A lysine on a loop stands apart in this binding site, where every other residue, greasy or charged, lies in a helix. The site belongs to a nucleotidyltransferase domain-containing protein from a Candidatus Pacearchaeota archaeon, and facing it is a 79-residue helical minibinder.

Target: MRREILTKIESVNEIAEEIGKDENVVAVYLFGSYASGKQHPLSDIDLCVIIKDRNKEYETTLPASDNLDVSFFHRLPITIKYRVFTEGKALLIKDRNFVDDLRIDTVNEYIDFKPHLNKFLFERFKCTI

Starting binder: MKRGMRKLLERYGGDPARLRQDLEALLRYLQSLLKAFEEGDKDNPEYRKVKNEEEREAAIREIKHDIVMIKWLIEVLDQ

Here is the predicted structure of the unmutated complex.
Amino acid sequence: MRREILTKIESVNEIAEEIGKDENVVAVYLFGSYASGKQHPLSDIDLCVIIKDRNKEYETTLPASDNLDVSFFHRLPITIKYRVFTEGKALLIKDRNFVDDLRIDTVNEYIDFKPHLNKFLFERFKCTI
Amino acid sequence: MKRGMRKLLERYGGDPARLRQDLEALLRYLQSLLKAFEEGDKDNPEYRKVKNEEEREAAIREIKHDIVMIKWLIEVLDQ
């Protein structure tokens, strides 16, 4: 995998395509400051990679450089996983059904950290409409 | 039905039509809450807990995230 310093969005798309050549890769998301529009010239570019077989993680080589942060989705904290889907931008999706299931799994886990959502959906004090 | 949705339904209580109604009600509540935070509605009980502008901005961001996700869940449930 070629390692390059990234300063442009076009290069990010090229890196996502290169990562996506691995059959274990299901999707690549842009997240963090570049996805939310809060970037400045010195901000790191944050990518996350969704793989289908976590047991084969070692076979998926992620690029690394000073301005590029590439992580596996399954190793991210739940709050960051939630933001990947609510603020992130999909650069590549190879299996939408897999990603959709993962997104629902993320919401299920995240609701435990959101008392309003949890109470509204899972307790007997549901609001009357 | 997607596997994740089946898990959510089982946790909820297994009634898809009622879950859809509750998601729609939650969406309306969140949209009203977002409006209260954006306008600075001091009569809103949740907005009254906000101590400073940083907390207000963080709450607005989180409410928007929740709205995005609830809308998406309704779309998936309708599949």

All structures and binding outcomes here are computed, and none has been measured. Each design is compared with the parent, the best design up to that point. Residues numbered below 80 are the binder's, and those above 80 are the target's.

What happens with K2→L in the binder's opening loop and L8→F in helix 1?

Result: Predicted binding is much weaker. L2 keeps the lysine's contact with the target's D100 but trades I104 for N97. F8 stays against N108, leaving F122 for I104 and I111. Both residues still find partners, so the contacts do not explain such a large drop.

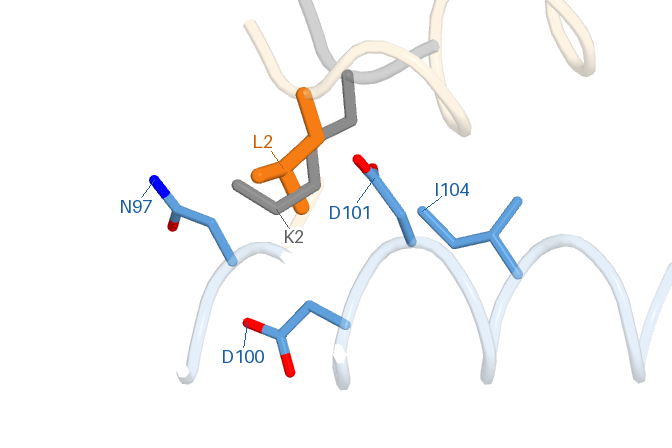
K2→L near N97, D100, D101 and I104, with the old side chain gray, the new one orange and target residues blue. Each close-up shows one of several predicted models, with close polar atoms joined by dashes; some don't hold up in repeat predictions, and the text doesn't count them.

How do two acid-to-amide substitutions in helix 2, D22→N and E38→Q, fare?

Result: The pair is predicted to be damaging. D22 forms a salt bridge with the target's K126, whereas neutral N22 rests against F125. Position 38 makes no lasting contact either way. The lost charge pair is a plausible cause, though helix 1 also gives up its bonds to D101 and D105.

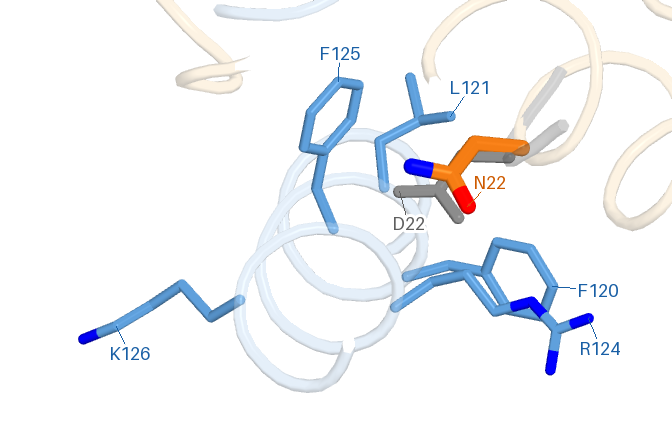
D22→N with the target's F120, R124, F125 and K126.

What about L8→F together with W72→F in helix 3?

Result: Predicted binding is stronger, and this design becomes the parent. F8 moves from the leucine's partners, N108 and F122, to a wholly hydrophobic set: V107, I111 and L121. F72 covers D100, R103 and I104 just as the larger tryptophan does. Better burial at position 8 may help, but neither substitution is tested alone.

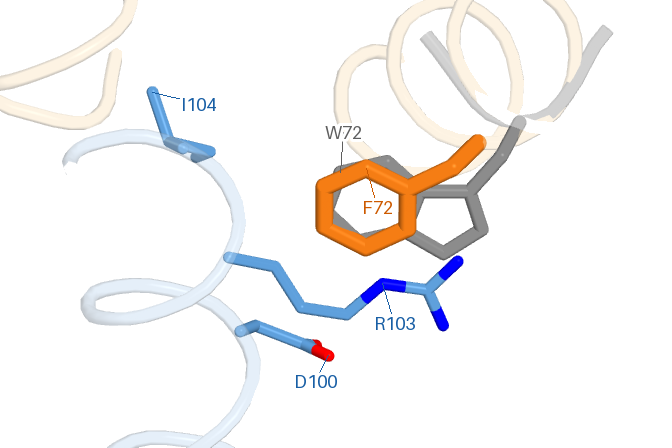
W72→F against the target's D100, R103 and I104.

Does helix 2 accept A25→R and L30→I?

Result: Together they are predicted to be severely damaging. A25 sits against the target's F120 and R124, while the long arginine only grazes T128. Branched I30 loses the leucine's hold on L117. Both remove close packing, and a positive charge may be unwelcome so near R124.

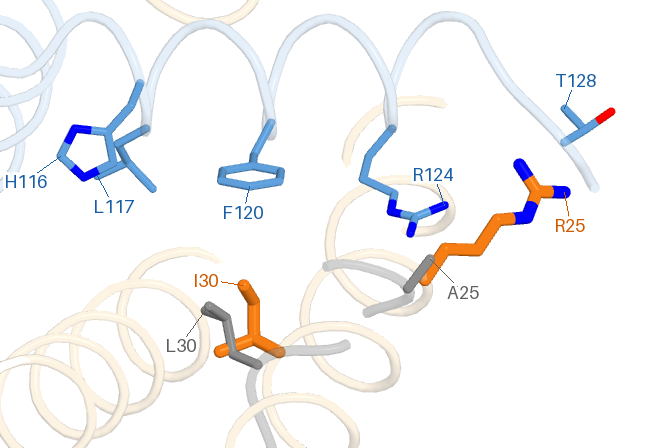
A25→R and L30→I near the target's L117, F120, R124 and T128.

What follows from L19→Y in helix 2 and E62→P in helix 3?

Result: Predicted binding weakens. L19 leans on the target's F125 and E62 pairs with the loop lysine, K114, but neither replacement keeps a steady contact. Proline also lacks the backbone NH that a helix needs, so it may disturb its neighbours, and D66 does lose its packing against K114.

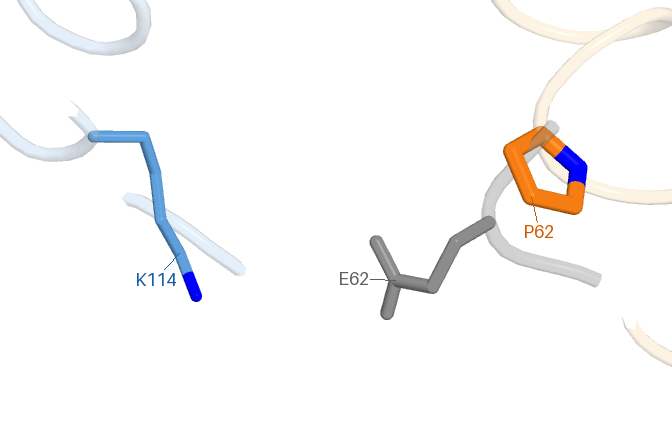
E62→P beside the target's K114.

How does helix 3 respond to H65→D and F72→H?

Result: This combination is predicted to be damaging. H65 hydrogen-bonds to the target's E87. D65 bonds to T86 instead and puts its negative charge beside E87, where repulsion is likely. The smaller, more polar H72 retains R103 but lets go of D100 and I104.

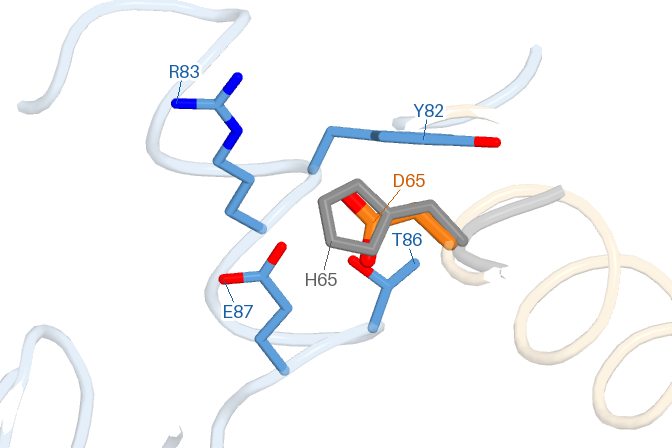
H65→D among the target's Y82, R83, T86 and E87.

What comes of R11→K in helix 1 with D66→G in helix 3?

Result: Predicted binding falls sharply, and the binder shifts on the target. R11 bonds to the backbone of N108, lies against I111 and pairs with D112, while K11 holds none of them. D66 bonds to Y82, pairs with K114 and touches L117, while glycine merely brushes Y82. Losing two polar anchors at once probably lets the binder slide.

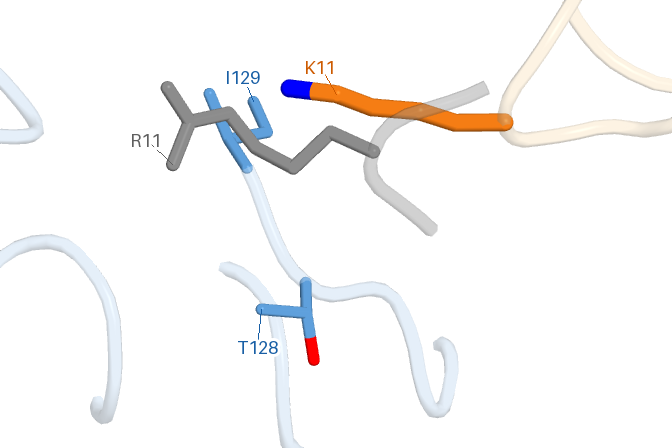
R11→K with the target's T128 and I129, the old binder laid onto the new pose.

Is there room for two tyrosines, M5→Y and M69→Y?

Result: Predicted binding is far weaker, and the binder finds no reliable placement. In the parent, M5 on helix 1 touches the target's I104, and M69 on helix 3 lies against Y82 and V107. Stiff rings may not fit where flexible methionines do, but without a trustworthy structure this is only an inference.

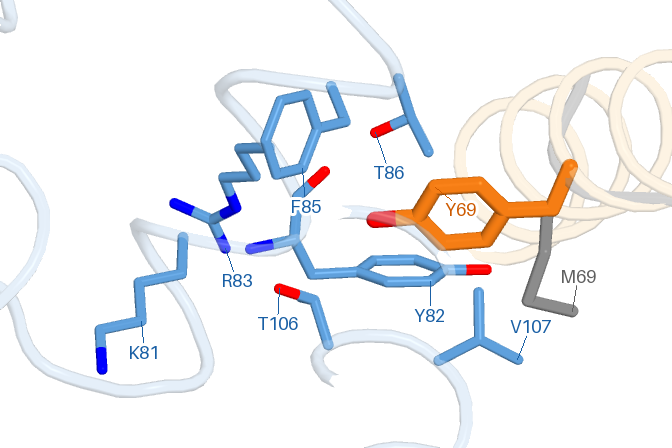
M69→Y laid onto the parent's pose, near the target's Y82, F85, T86 and V107.

What if D22→A is paired with F72→H?

Result: The predicted damage is large. In this parent D22 forms a salt bridge with the target's R124, and alanine keeps only the contact with F125. H72 again drops D100 and I104. Each position has now changed in two weaker designs, which suggests a preference for an acid at 22 and a hydrophobic ring at 72.

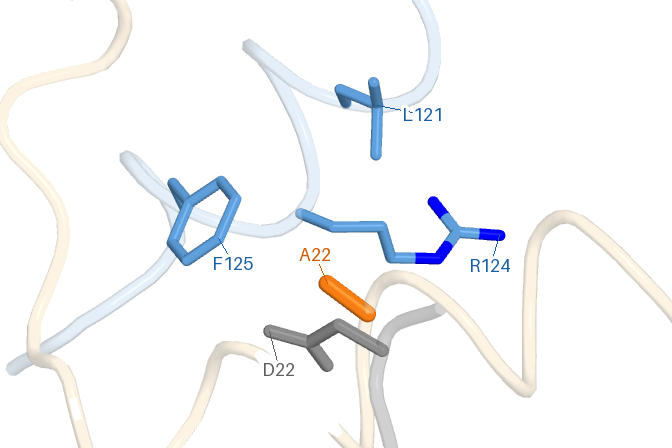
D22→A near the target's L121, R124 and F125.

Where do F8→M and H65→N lead?

Result: The substitutions are predicted to be tolerated, with little change in binding, and the parent stays. M8 exchanges V107, I111 and L121 for N108 and F122, so it still has a hydrophobic partner. N65 reproduces the histidine's contacts with T86 and E87, including the hydrogen bond, suggesting that a neutral amide can do the same job.

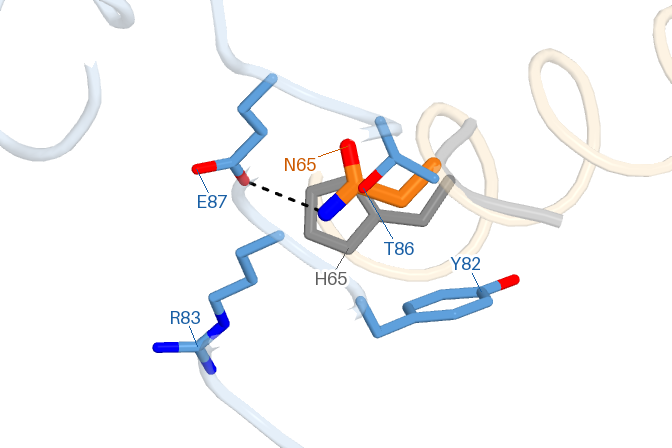
H65→N beside the target's T86 and E87.

What is the effect of R3→P at the start of helix 1, along with E62→D?

Result: The pair is predicted to be advantageous and is carried forward. P3 gives up the arginine's salt bridge to D105, and the shorter D62 scarcely reaches K114. These lost contacts do not explain the gain. Proline often suits the first turn of a helix, so it may steady the binder itself.

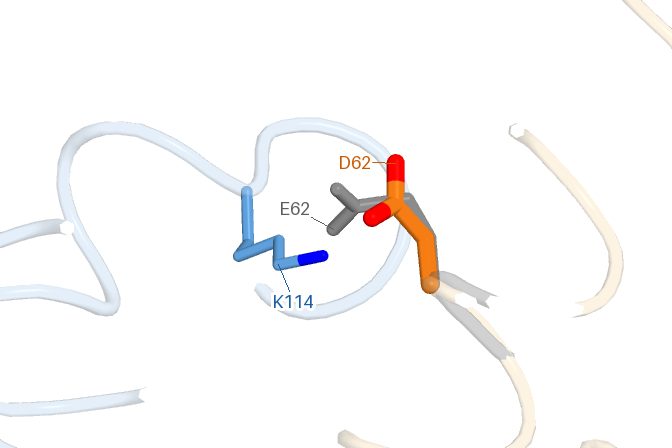
E62→D near the target's K114.

How do Y12→L in helix 1 and R18→Q in helix 2 perform?

Result: Predicted binding drops steeply. Y12 spreads across the target's I111, N118, L121, F122 and F125, and hydrogen-bonds to N118. Leucine reaches only F122. Q18 loses the arginine's contact with T128, but the missing ring seems the likelier cause, especially as neighbouring F8 and R11 also lose contacts.

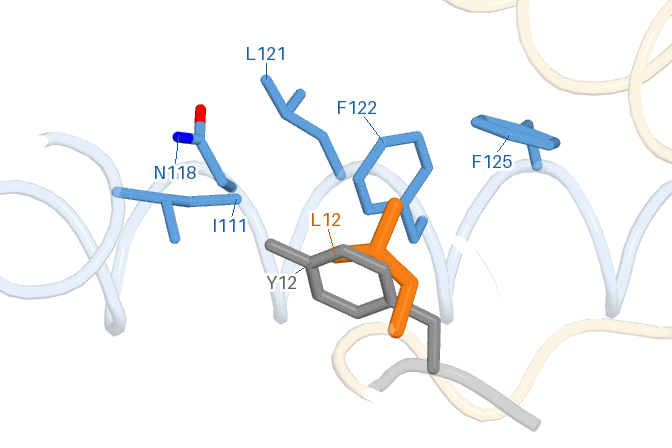
Y12→L among the target's I111, N118, L121, F122 and F125.

What does adding one hydroxyl with F8→Y and removing another with Y29→F do?

Result: It is predicted to be highly damaging, and no dependable pose emerges. The parent's F8 sits among V107, I111 and L121, and its Y29, on helix 2, touches F120. A hydroxyl could be costly to bury in the greasy surroundings of position 8, though the change at 29 may contribute.

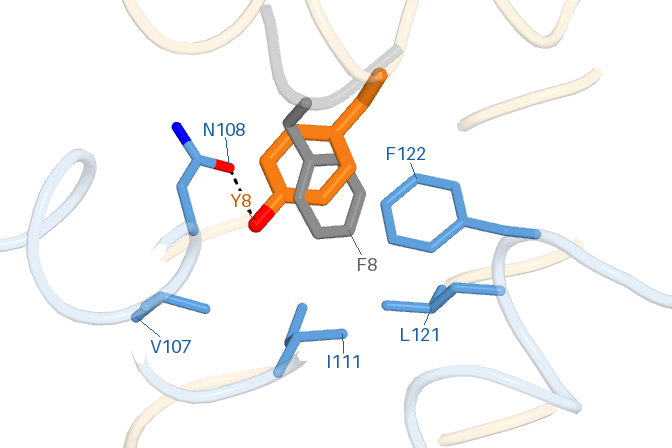
F8→Y near the target's V107, I111, L121 and F122.

What happens when K2→L accompanies H65→S?

Result: Predicted binding is stronger, giving a new parent. L2 forfeits the lysine's salt bridge to D101 but lies along N97, D100, D101 and I104. Small S65 swaps the hydrogen bond to E87 for bonds to R83 and T86. Helix 1 also regains its bonds to D101 and D105. Both K2→L and L8→F, damaging as a pair in the starting binder, now sit in the parent, so their effects appear to depend on context.

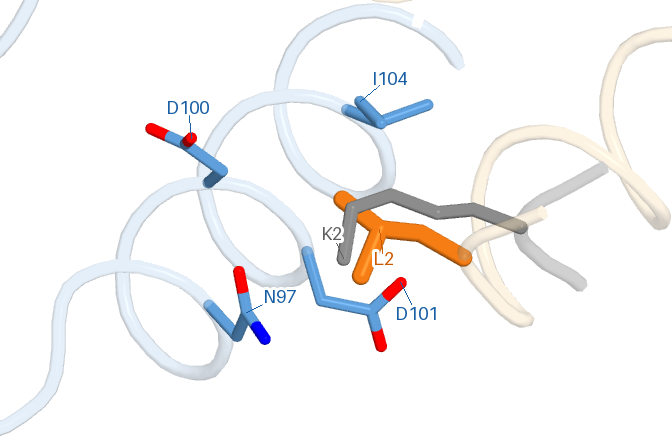
K2→L along the target's N97, D100, D101 and I104.

How do K7→D in helix 1 and L73→Y in helix 3 play out?

Result: Predicted binding is much weaker, and the complex cannot be modelled with confidence. The parent's K7 pairs with the target's D105, so an aspartate would set acid against acid. L73 rests on I104, where a tyrosine may be too bulky. Either could be responsible.

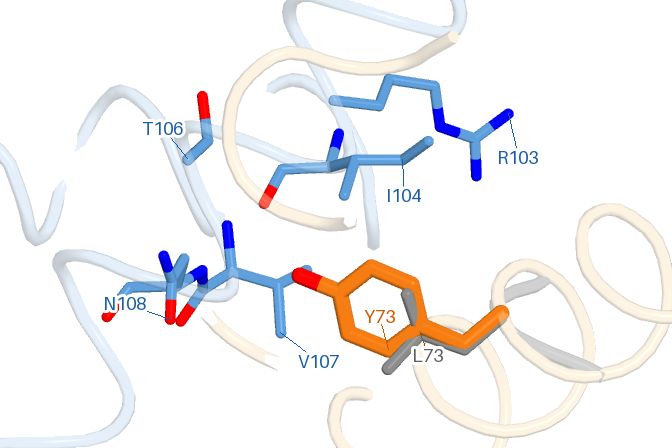
L73→Y laid onto the parent's pose, near the target's R103, I104 and V107.

What about R18→M combined with M69→A?

Result: These substitutions are predicted to be advantageous, and both join the parent. R18 sits close to the target's like-charged R124, whereas neutral M18 settles on F125. A69 loses T86 but keeps Y82 and V107, while S65 gains a bond to E87 and L73 reaches V107. Relief of repulsion and a closer fit for helix 3 are both plausible reasons.

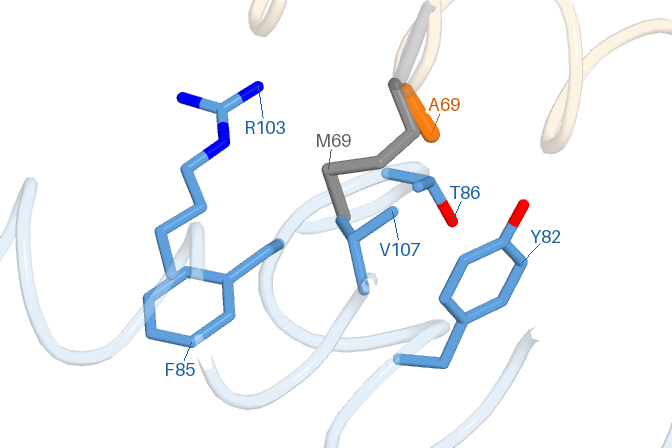
M69→A facing the target's Y82, T86 and V107.

How does helix 1 take G4→A and R11→K?

Result: Predicted binding is weaker, so the parent stands. A4 keeps the backbone hydrogen bond to D101 and adds packing against D101, I104 and D105. K11 holds N108 and D112 but loses the arginine's contact with F122 and its bond to the N108 backbone. F8 also slips off I104 and F122. Lysine may be a poor stand-in for arginine's broad guanidinium group, or the new methyl may nudge the helix away.

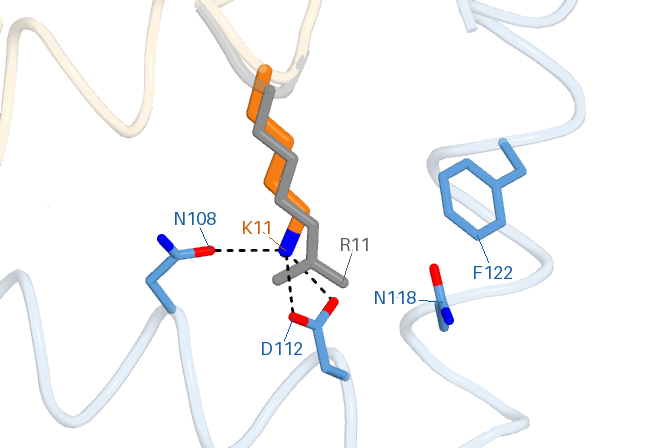
R11→K near the target's N108, D112 and F122.

The best design overall is the one that adds R18→M and M69→A, and it also carries K2→L, R3→P, L8→F, E62→D, H65→S and W72→F. Its interface is modelled with confidence, and its predicted binding is far stronger than that of the starting binder.

Final binder: MLPGMRKFLERYGGDPAMLRQDLEALLRYLQSLLKAFEEGDKDNPEYRKVKNEEEREAAIRDIKSDIVAIKFLIEVLDQ

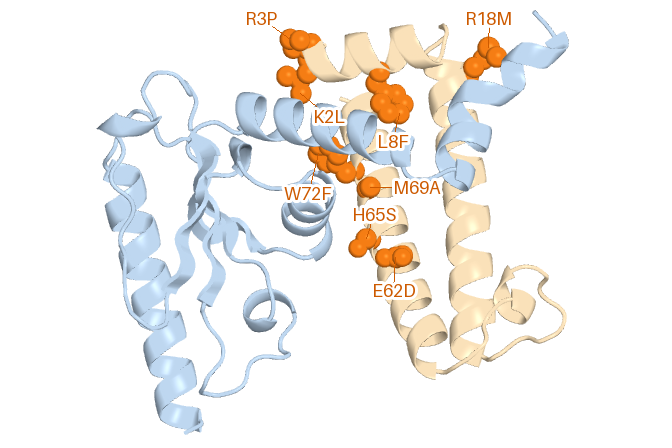
The final complex, with the target pale blue, the binder pale orange and side chains that differ from the start as orange spheres.

So what does this target want from a binder? Every design changes two residues, so the lessons for single positions are inferences. The predictions favor hydrophobic cover over the target's I104, V107, I111, L117 and F120 to F125. That comes from phenylalanine at binder position 8 (methionine appears tolerated), tyrosine at 12, phenylalanine at 72, methionine at 5 and 18, and leucine at 23, 26 and 73.

Around this core they favor matched polar groups: K7 for the target's D105, R11 for N108 and D112, D22 for R124, and D66 for Y82 and K114. Position 65 suits a neutral hydrogen-bonding side chain beside T86 and E87, and alanine is enough at 69.

The predictions argue against like charges at 7, 25 and 65, lysine at 11, histidine at 72, proline at 62, and tyrosine at 5, 8, 19, 69 or 73. Stripping D22 or D66 of its acid, or Y12 of its ring, also goes with weaker predicted binding.